# Dressing a small binder for a microcompartment shell protein

The target is a bacterial microcompartment protein that assembles as a homohexamer, the kind of subunit that tiles the shells of these compartments. Its sequence, which may be one domain of a longer protein, is:

Target: MGDALGLIETKGLVACIEAADAMCKAANVELIGYENVGSGLVTAMVKGDVGAVKAAVDSGVESAQRIGEVVTSLVIARPHNDINKIVSHYKIAD

The binder is an 81-residue minibinder, a strand followed by helices. The starting design is:

Starting design: SSEDEAVERELISGGITIVAVANNPKYAKIIDEVFKKLKKILKERGLGEEEIRKLSKEELDKLDEELMFIFKEEFIKRLRQ

Predicted starting complex, target first:
């Protein structure tokens, strides 16, 4: 499994479940996390090779947008080794 | 374990980040199981994509709140097993 990281942040859990489902169906990626950052914002995260992660995020955004609001999406092709710690405490979309 | 106790406390406090928890294979498995249960609940209520799109903003917000509550309860239950 590759090291690329994909994120989709939605307003509400329902859209986030759809985003995560679509990401995993669209490509060979692994769901590695879910984050509730408060204010009704939730994030689903996947890992895989960069091509798979890009395809997954594209599909996940499209699917989630059909039933809710996608706030942020991001693909990080080569995340730094400490990014997992940063994501666990802070949003990394900046 | 002390890690399990810390995760439970963070979930109850409402500020938990799951990404650090999901790097542990035990917690990643729990997240997957709870996600599948939430999808099953939506299916049992007849809430597919088209039905969810028909919900008002208020109805969707209430559903989101309910599912978040269920997520936390199911996660903690599996953590305690």
């Amino acid at each position: 499994m590759g090291d690329a990281l994909g994120l989709i942040e939605t307003k509400g859990l329902v859209a986030c479940i759809e985003a995560a489902d679509a990401m995993c169906k669209a490509a060979n990626v692994e769901l590695i996390g879910y984050e509730n950052v408060g204010s009704g914002l939730v994030t689903a995260m996947v890992k895989g090779d960069v091509g798979a992660v890009k395809a997954a995020v594209d599909s996940g955004v499209e699917s989630a947008q059909r039933i809710g609001e996608v706030v942020t999406s991001l693909v990080i092709a080569r995340p730094h080794n400490d990014i997992n710690k940063i994501v666990s405490h802070y949003k990394i979309a900046d | 374990s002390s890690e399990d106790e810390a995760v439970e406390r963070e979930l109850i406090s409402g500020g938990i980040t799951i990404v650090a928890v999901a790097n542990n294979p035990k917690y990643a498995k729990i997240i997957d199981e709870v996600f599948k249960k939430l999808k099953k609940i939506l299916k049992e209520r007849g809430l597919g994509e088209e039905e969810i799109r028909k919900l008002s903003k208020e109805e969707l917000d209430k559903l989101d709140e309910e599912l978040m509550f269920i997520f936390k309860e199911e996660f903690i239950k599996r953590l305690r097993q």

Everything here, the structures as well as the effects on binding, was calculated by computer; nothing was tested at the bench.

In the starting model, the binder's first strand ran beside the target strand containing Y34, and binder I18 shared a backbone hydrogen bond with that residue. Binder helix 2 placed F35, L38 and K39 over target helix residues I17, A20 and D21, with K39 forming a salt bridge to D21. From helix 3, E49 paired with target R66 but also sat near the like-charged E18. In helix 4, L60 and L63 covered V14, while the side chain of D64 hydrogen-bonded to the backbone of L13 and V14. Each variant below was compared with the parent sequence, meaning the best design up to that point.

1. The first variant carried F35I. F35, in binder helix 2, rested its ring against target I17, A20 and Y34. With F35I, the binder was predicted to bind the target less tightly, so F35 stayed. The model gave no reliable placement for I35. Isoleucine is smaller and has no aromatic ring, which may have left this pocket poorly filled.

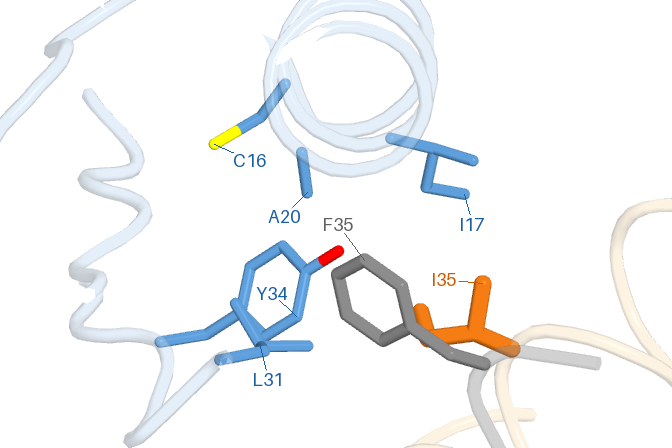
Close-up of F35I, with the old side chain in gray, the new one in orange, and target residues C16, I17, A20, L31 and Y34 in blue. In every panel, a dashed line is a polar contact in that particular model; the discussion ignores those that don't recur across predictions.

2. The next variant carried M68E. M68, in binder helix 4, lay against target L13, Y34 and N36. For binding to the target, M68E was predicted to be beneficial, and it joined the parent sequence. E68 kept contact only with L13, while binder A28 and I31 gained contacts with I32 and G33. With fewer contacts at position 68 itself, the interface does not clearly explain the gain.

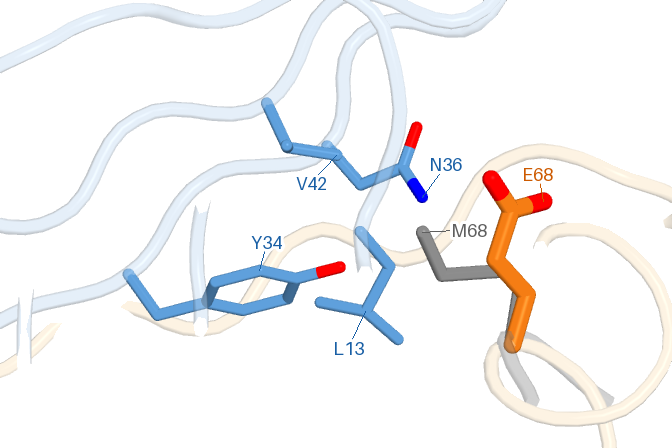
Close-up of M68E with target residues L13, Y34, N36 and V42.

3. This variant carried I31L. I31, in binder helix 2, sat against target L31, G33 and Y34. With the parent sequence as the baseline, I31L was predicted to raise affinity for the target, and it was carried forward. L31 of the binder touched the same three residues. The two side chains are equally greasy and differ only in shape, so a slightly better fit is a plausible reason.

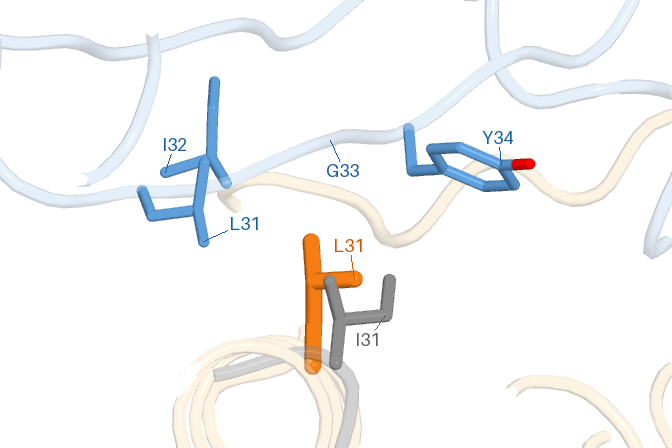
Close-up of I31L with target residues L31, I32, G33 and Y34.

4. Three mutations came together here: A20M, N24D and K39R. A20, in the first strand, only grazed the target around I32 and G33; N24, in a loop, had no lasting contact; K39 formed salt bridges with E18 and D21. As long as these three were included, the binder was expected to track the parent sequence closely, and none was kept. M20 gained a contact with G33, while R39 held D21 but lost its salt bridge to E18. Arginine preserves lysine's positive charge, which may be why that swap was tolerated.

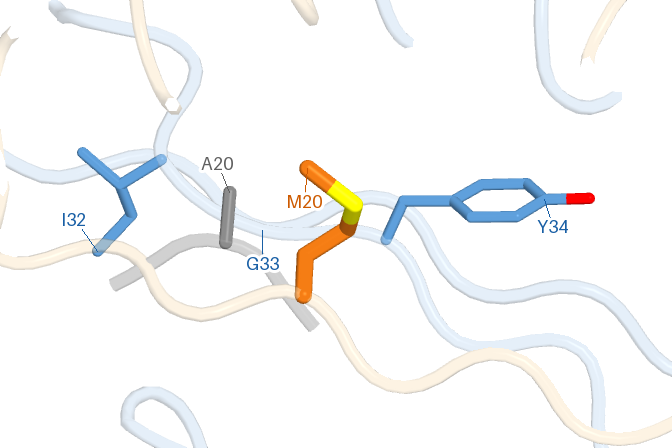
Close-up of A20M with target residues I32, G33 and Y34.

5. This variant combined V19Y, R53E and D64W. V19, in the first strand, shared a backbone hydrogen bond with target Y34 and touched E35, V87 and Y90. R53, in helix 3, lay on R66 and I67, and the side chain of D64 bonded to the backbone of L13 and V14. With all three mutations, the binder was predicted to bind the target much less tightly, and the parent sequence stood. None of the new residues had a dependable position in the model. Tryptophan cannot replace both of aspartate's hydrogen bonds, a possible contributor, but the three effects cannot be separated.

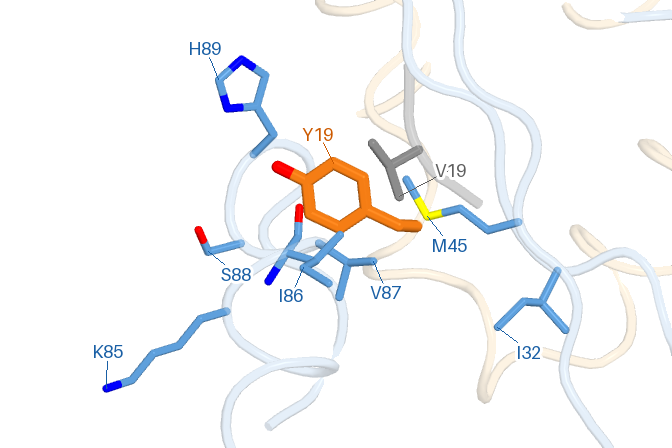
Close-up of V19Y, laid onto the earlier design's pose, with target residues I32, M45, K85, I86, V87, S88 and H89.

6. V21A, A22E and E49K arrived together. V21 and A22, in the loop after the first strand, made only glancing contact with the target, near I32. E49, in helix 3, formed a salt bridge with R66. For binding to the target, the trio was predicted to be beneficial, and all three were carried forward. A21 formed a backbone hydrogen bond with I32, E22 a salt bridge with K47, and K49 a salt bridge with E18 plus a hydrogen bond to S63. Better charge matching with E18 and K47 may have helped, though no single mutation can take the credit.

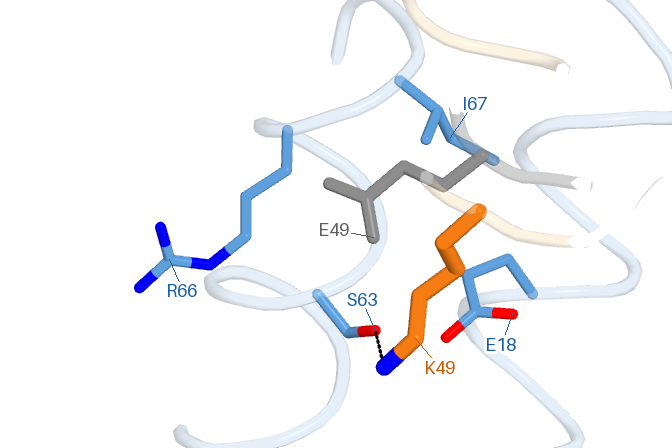
Close-up of E49K with target residues E18, S63, R66 and I67.

7. This variant carried T17V. T17, in the first strand, shared a backbone hydrogen bond with target N36. With the parent sequence as the baseline, T17V was predicted to lower affinity for the target, so T17 stayed. V17 merely skimmed Y34, E35 and N36, and K39 lost its salt bridge with E18. The loss of the strand's hydrogen bond is the likeliest reason.

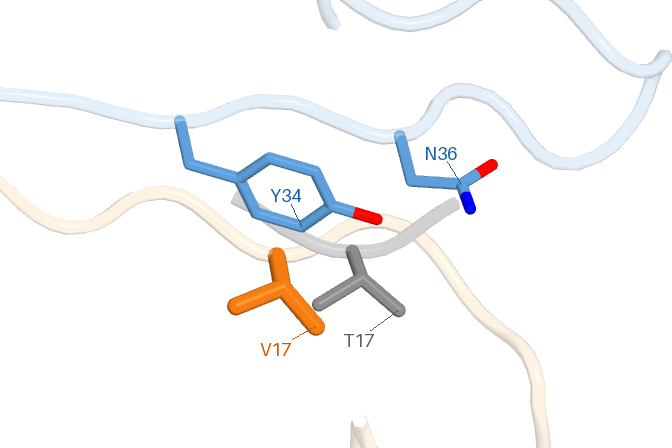
Close-up of T17V with target residues Y34 and N36.

8. Next came I16L. I16, in the loop leading into the first strand, sat against target V37. As long as I16L was included, the binder was expected to track the parent sequence closely, and the mutation was not adopted. L16 made the same contact. Two greasy side chains of equal size probably serve a small patch like this equally well.

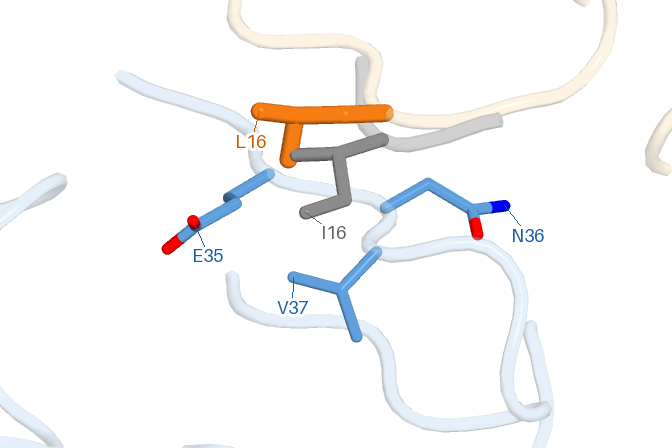
Close-up of I16L with target residues E35, N36 and V37.

9. The same position was then given I16P, again replacing the isoleucine that touched V37. With I16P, the binder was predicted to bind the target more tightly, and proline entered the parent sequence. P16 still met V37, and E22 gained a backbone hydrogen bond with I32. Proline is more rigid than isoleucine, so a steadier loop may be the reason, though the contacts do not prove it.

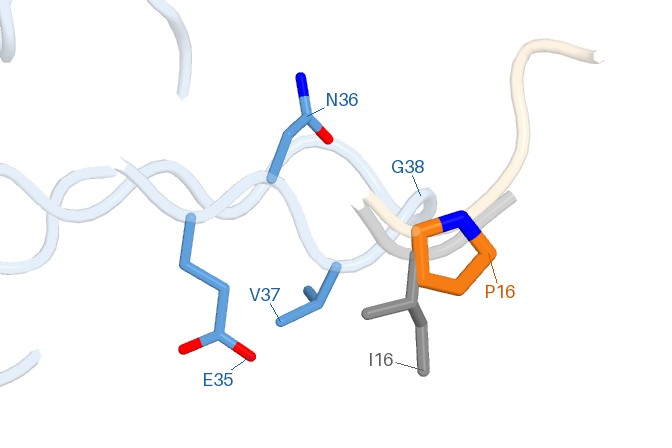
Close-up of I16P with target residues E35, N36, V37 and G38.

10. This variant carried E22D. E22 formed salt bridges with target K47 and R78, lay against I32, and sat near the like-charged D3. For binding to the target, E22D was predicted to be inconsequential, and E22 stayed. The shorter D22 lost both salt bridges and came close to D82, but its backbone hydrogen-bonded to K47. Those gains and losses may simply have balanced.

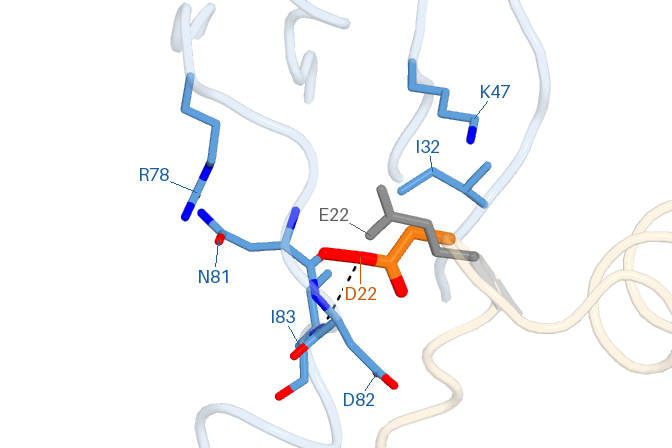
Close-up of E22D with target residues I32, K47, R78, N81, D82 and I83.

11. L42E followed. L42, in binder helix 2, had no lasting contact with the target. With the parent sequence as the baseline, L42E was predicted to keep affinity for the target unchanged, and L42 was retained. E42 only brushed V14 and I17, while K39 lost its salt bridge with D21. A position with so little contact probably had little to lose.

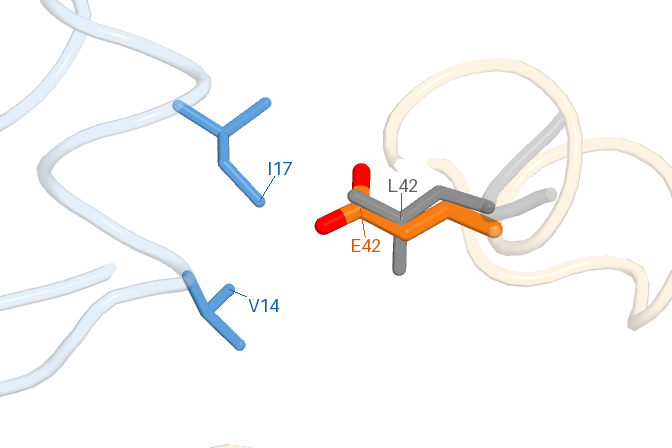
Close-up of L42E with target residues V14 and I17.

12. A20G, I52Y and R53E were combined here. A20 grazed the target near I32, I52 in helix 3 packed against V14 and I67, and R53 lightly touched R66 and I67. As long as these three were included, the binder was expected to underperform the parent sequence by a wide margin, and none was kept. Y52 held the same contacts as I52, and E53 sat on R66, whose charge it should suit. E22, however, lost contacts with I32 and R78. The local contacts do not explain so large a drop.

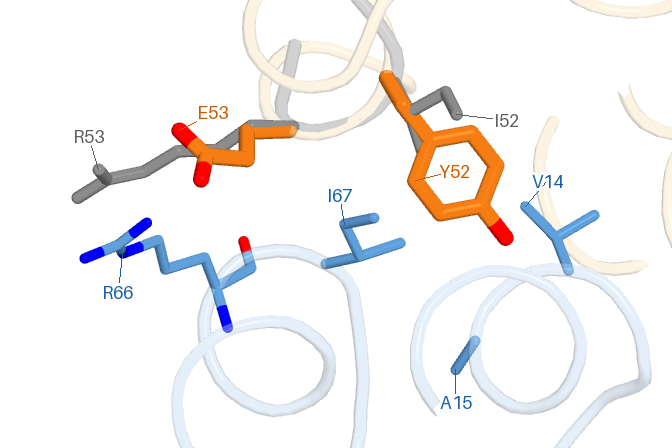
Close-up of I52Y and R53E with target residues V14, A15, R66 and I67.

13. This variant carried F35W. F35 now lay against target I17, A20, L31 and Y34. With F35W, the binder was predicted to bind the target much less tightly, so F35 stayed again. W35 touched even more residues, adding L13 and C16, but K39 and E22 lost salt bridges with E18 and R78. The larger ring system may be too bulky for this site.

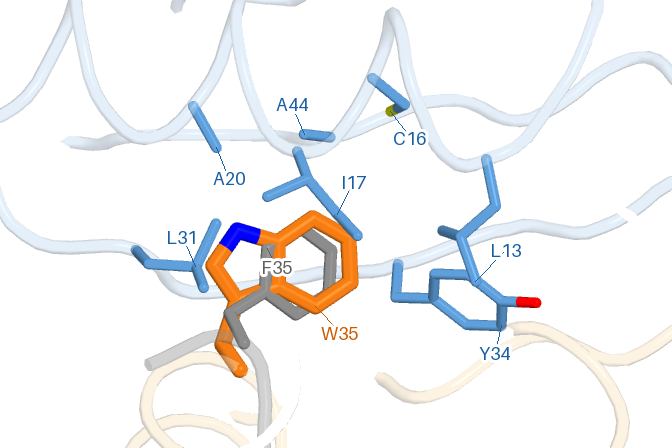
Close-up of F35W with target residues L13, C16, I17, A20, L31, Y34 and A44.

14. Three helix 4 mutations came next: L60Y, D64N and K72R. L60 covered V14, D64 held the backbone of L13 and V14 through its side chain, and K72 had no lasting contact. For binding to the target, the set was predicted to be inconsequential, and the parent sequence was unchanged. Y60 still covered V14, and N64 kept both hydrogen bonds. Asparagine is polar like aspartate, so the negative charge may not be essential there.

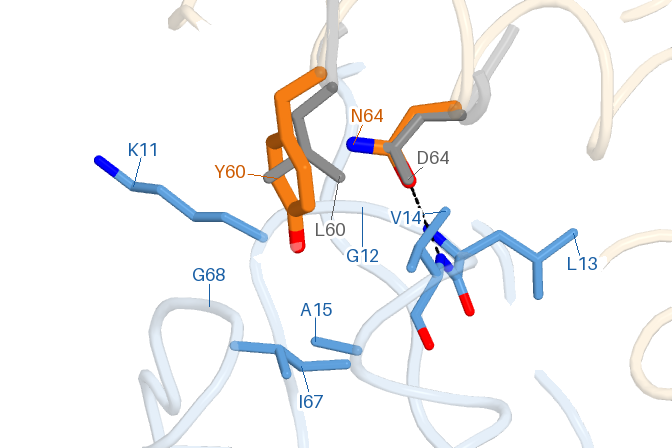
Close-up of D64N and L60Y with target residues K11, G12, L13, V14, A15, I67 and G68.

15. This variant combined T17V, V19I and L67M. T17 and V19 shared backbone hydrogen bonds with target N36 and Y34, and L67 in helix 4 touched V14. With the parent sequence as the baseline, the trio was predicted to raise affinity for the target, and all three were carried forward. V17 and I19 kept those backbone bonds, and M67 reached L13 and I17 as well as V14. The broader greasy contact from M67 may have contributed, but the mutations were not tested apart in this background.

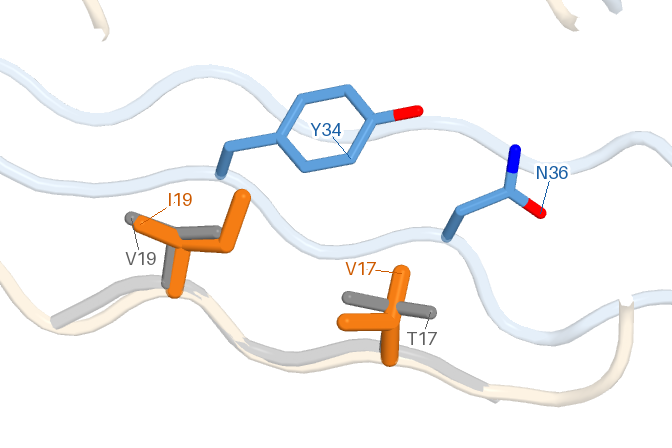
Close-up of V19I and T17V with target residues Y34 and N36.

16. N23F, L31V and K49R were introduced together. N23 barely met N84, binder L31 sat against L31, G33 and Y34, and K49 bonded to E18 and S63. As long as these three were included, the binder was expected to fall far behind the parent sequence, and none was kept. F23 settled on N84, V31 lost G33, and R49 lost the hydrogen bond to S63. E22 also let go of I32. Valine's smaller size may have left a gap, but the causes remain entangled.

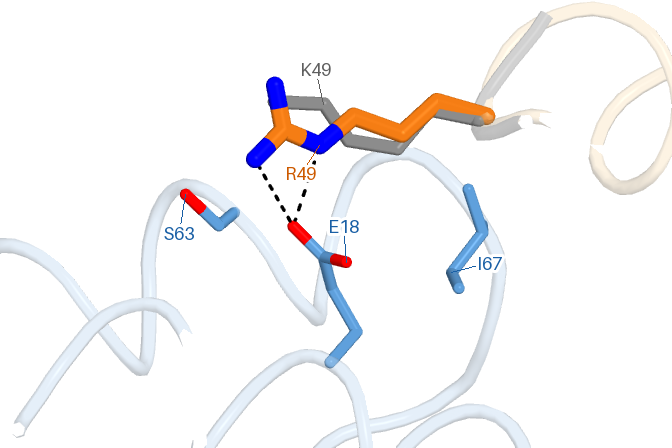
Close-up of K49R with target residues E18, S63 and I67.

17. P16I, I19V and K49R were combined next. P16 met V37, I19 shared a backbone hydrogen bond with Y34, and K49 bonded to E18 and S63. With these mutations, the binder was predicted to bind the target much less tightly, and the parent sequence stood. I16 lost V37, V19 lost its hydrogen bond, and R49 kept E18 but not S63. Weaker strand pairing is a likely factor, though not an isolated one.

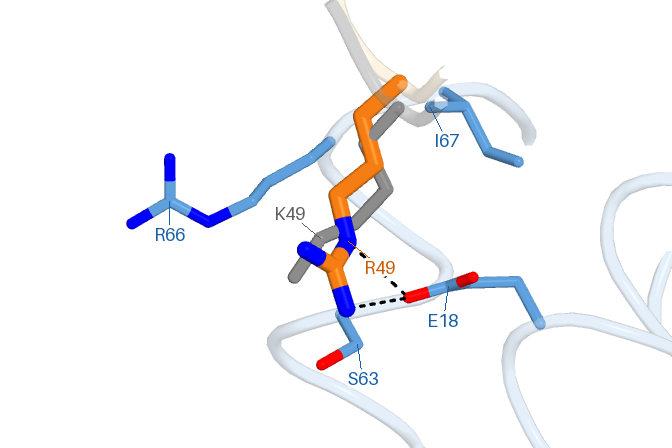
Close-up of K49R with target residues E18, S63, R66 and I67.

18. The last variant carried V17K, N23Q and R53Q. V17 shared a backbone hydrogen bond with N36, N23 barely met N84, and R53 lay on R66 despite their like charges. For binding to the target, the trio was predicted to be harmful, and none was adopted. K17 kept its backbone bond, and the side chain of Q53 bonded to the backbone of R66, but L42 and M67 lost contact with I17. That lost greasy contact may matter, though its cause is unclear.

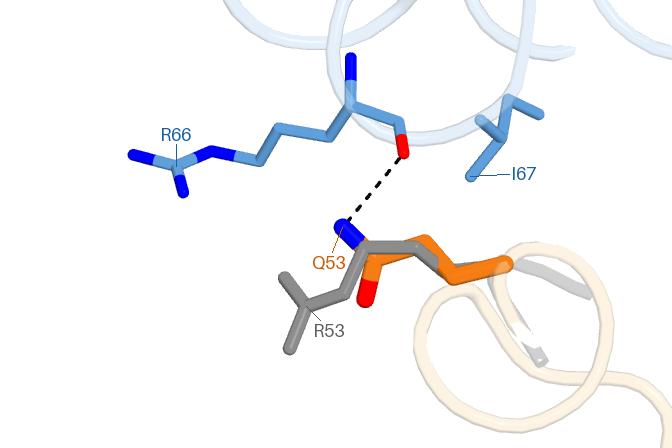
Close-up of R53Q with target residues R66 and I67.

The best design was therefore the parent sequence left by the fifteenth variant. It carries I16P, T17V, V19I, V21A, A22E, I31L, E49K, L67M and M68E, and was predicted to bind far better than the starting design.

Final design: SSEDEAVERELISGGPVIIAAENNPKYAKILDEVFKKLKKILKERGLGKEEIRKLSKEELDKLDEEMEFIFKEEFIKRLRQ

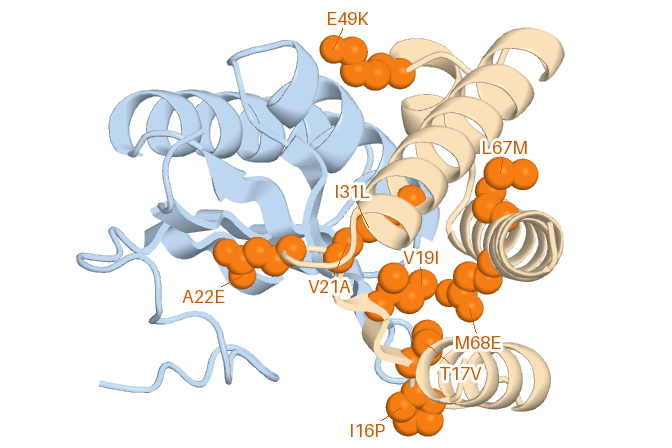
The whole final complex, with the target in pale blue, the binder in pale orange, and the side chains that differ from the start shown as orange spheres.

**What this target wants from a binder**The predictions favor a greasy core over the target helix around V14 and I17, framed by matched charges and strand pairing. Position 35 is the clearest case: phenylalanine beat both the smaller isoleucine and the bulkier tryptophan, each tested alone. Position 31 favors leucine over isoleucine, and position 60 accepted leucine or tyrosine in a neutral group.

Along the first strand, backbone hydrogen bonds to Y34 and N36 look worth protecting. Valine at 17 looked worse alone but was part of a winning trio, so its value seems to depend on its neighbors. Just before the strand, proline at 16 was favored over isoleucine and leucine.

Near E18 and S63, lysine at 49 is the best-supported choice, although it arrived in a group; arginine there appeared only in losing groups. An acid suits position 22 near K47, with glutamate and aspartate predicted about equal. At 64, a polar side chain able to bond to the backbone of L13 and V14 seems useful, and glutamate was favored at 68 for reasons the contacts leave open.

The predictions advise against changing the size of the side chain at 35, and suggest caution in replacing R53, since glutamate and glutamine there appeared only in losing groups. They also show that adding contacts is not enough: tryptophan at 35 touched more of the target and still fared much worse.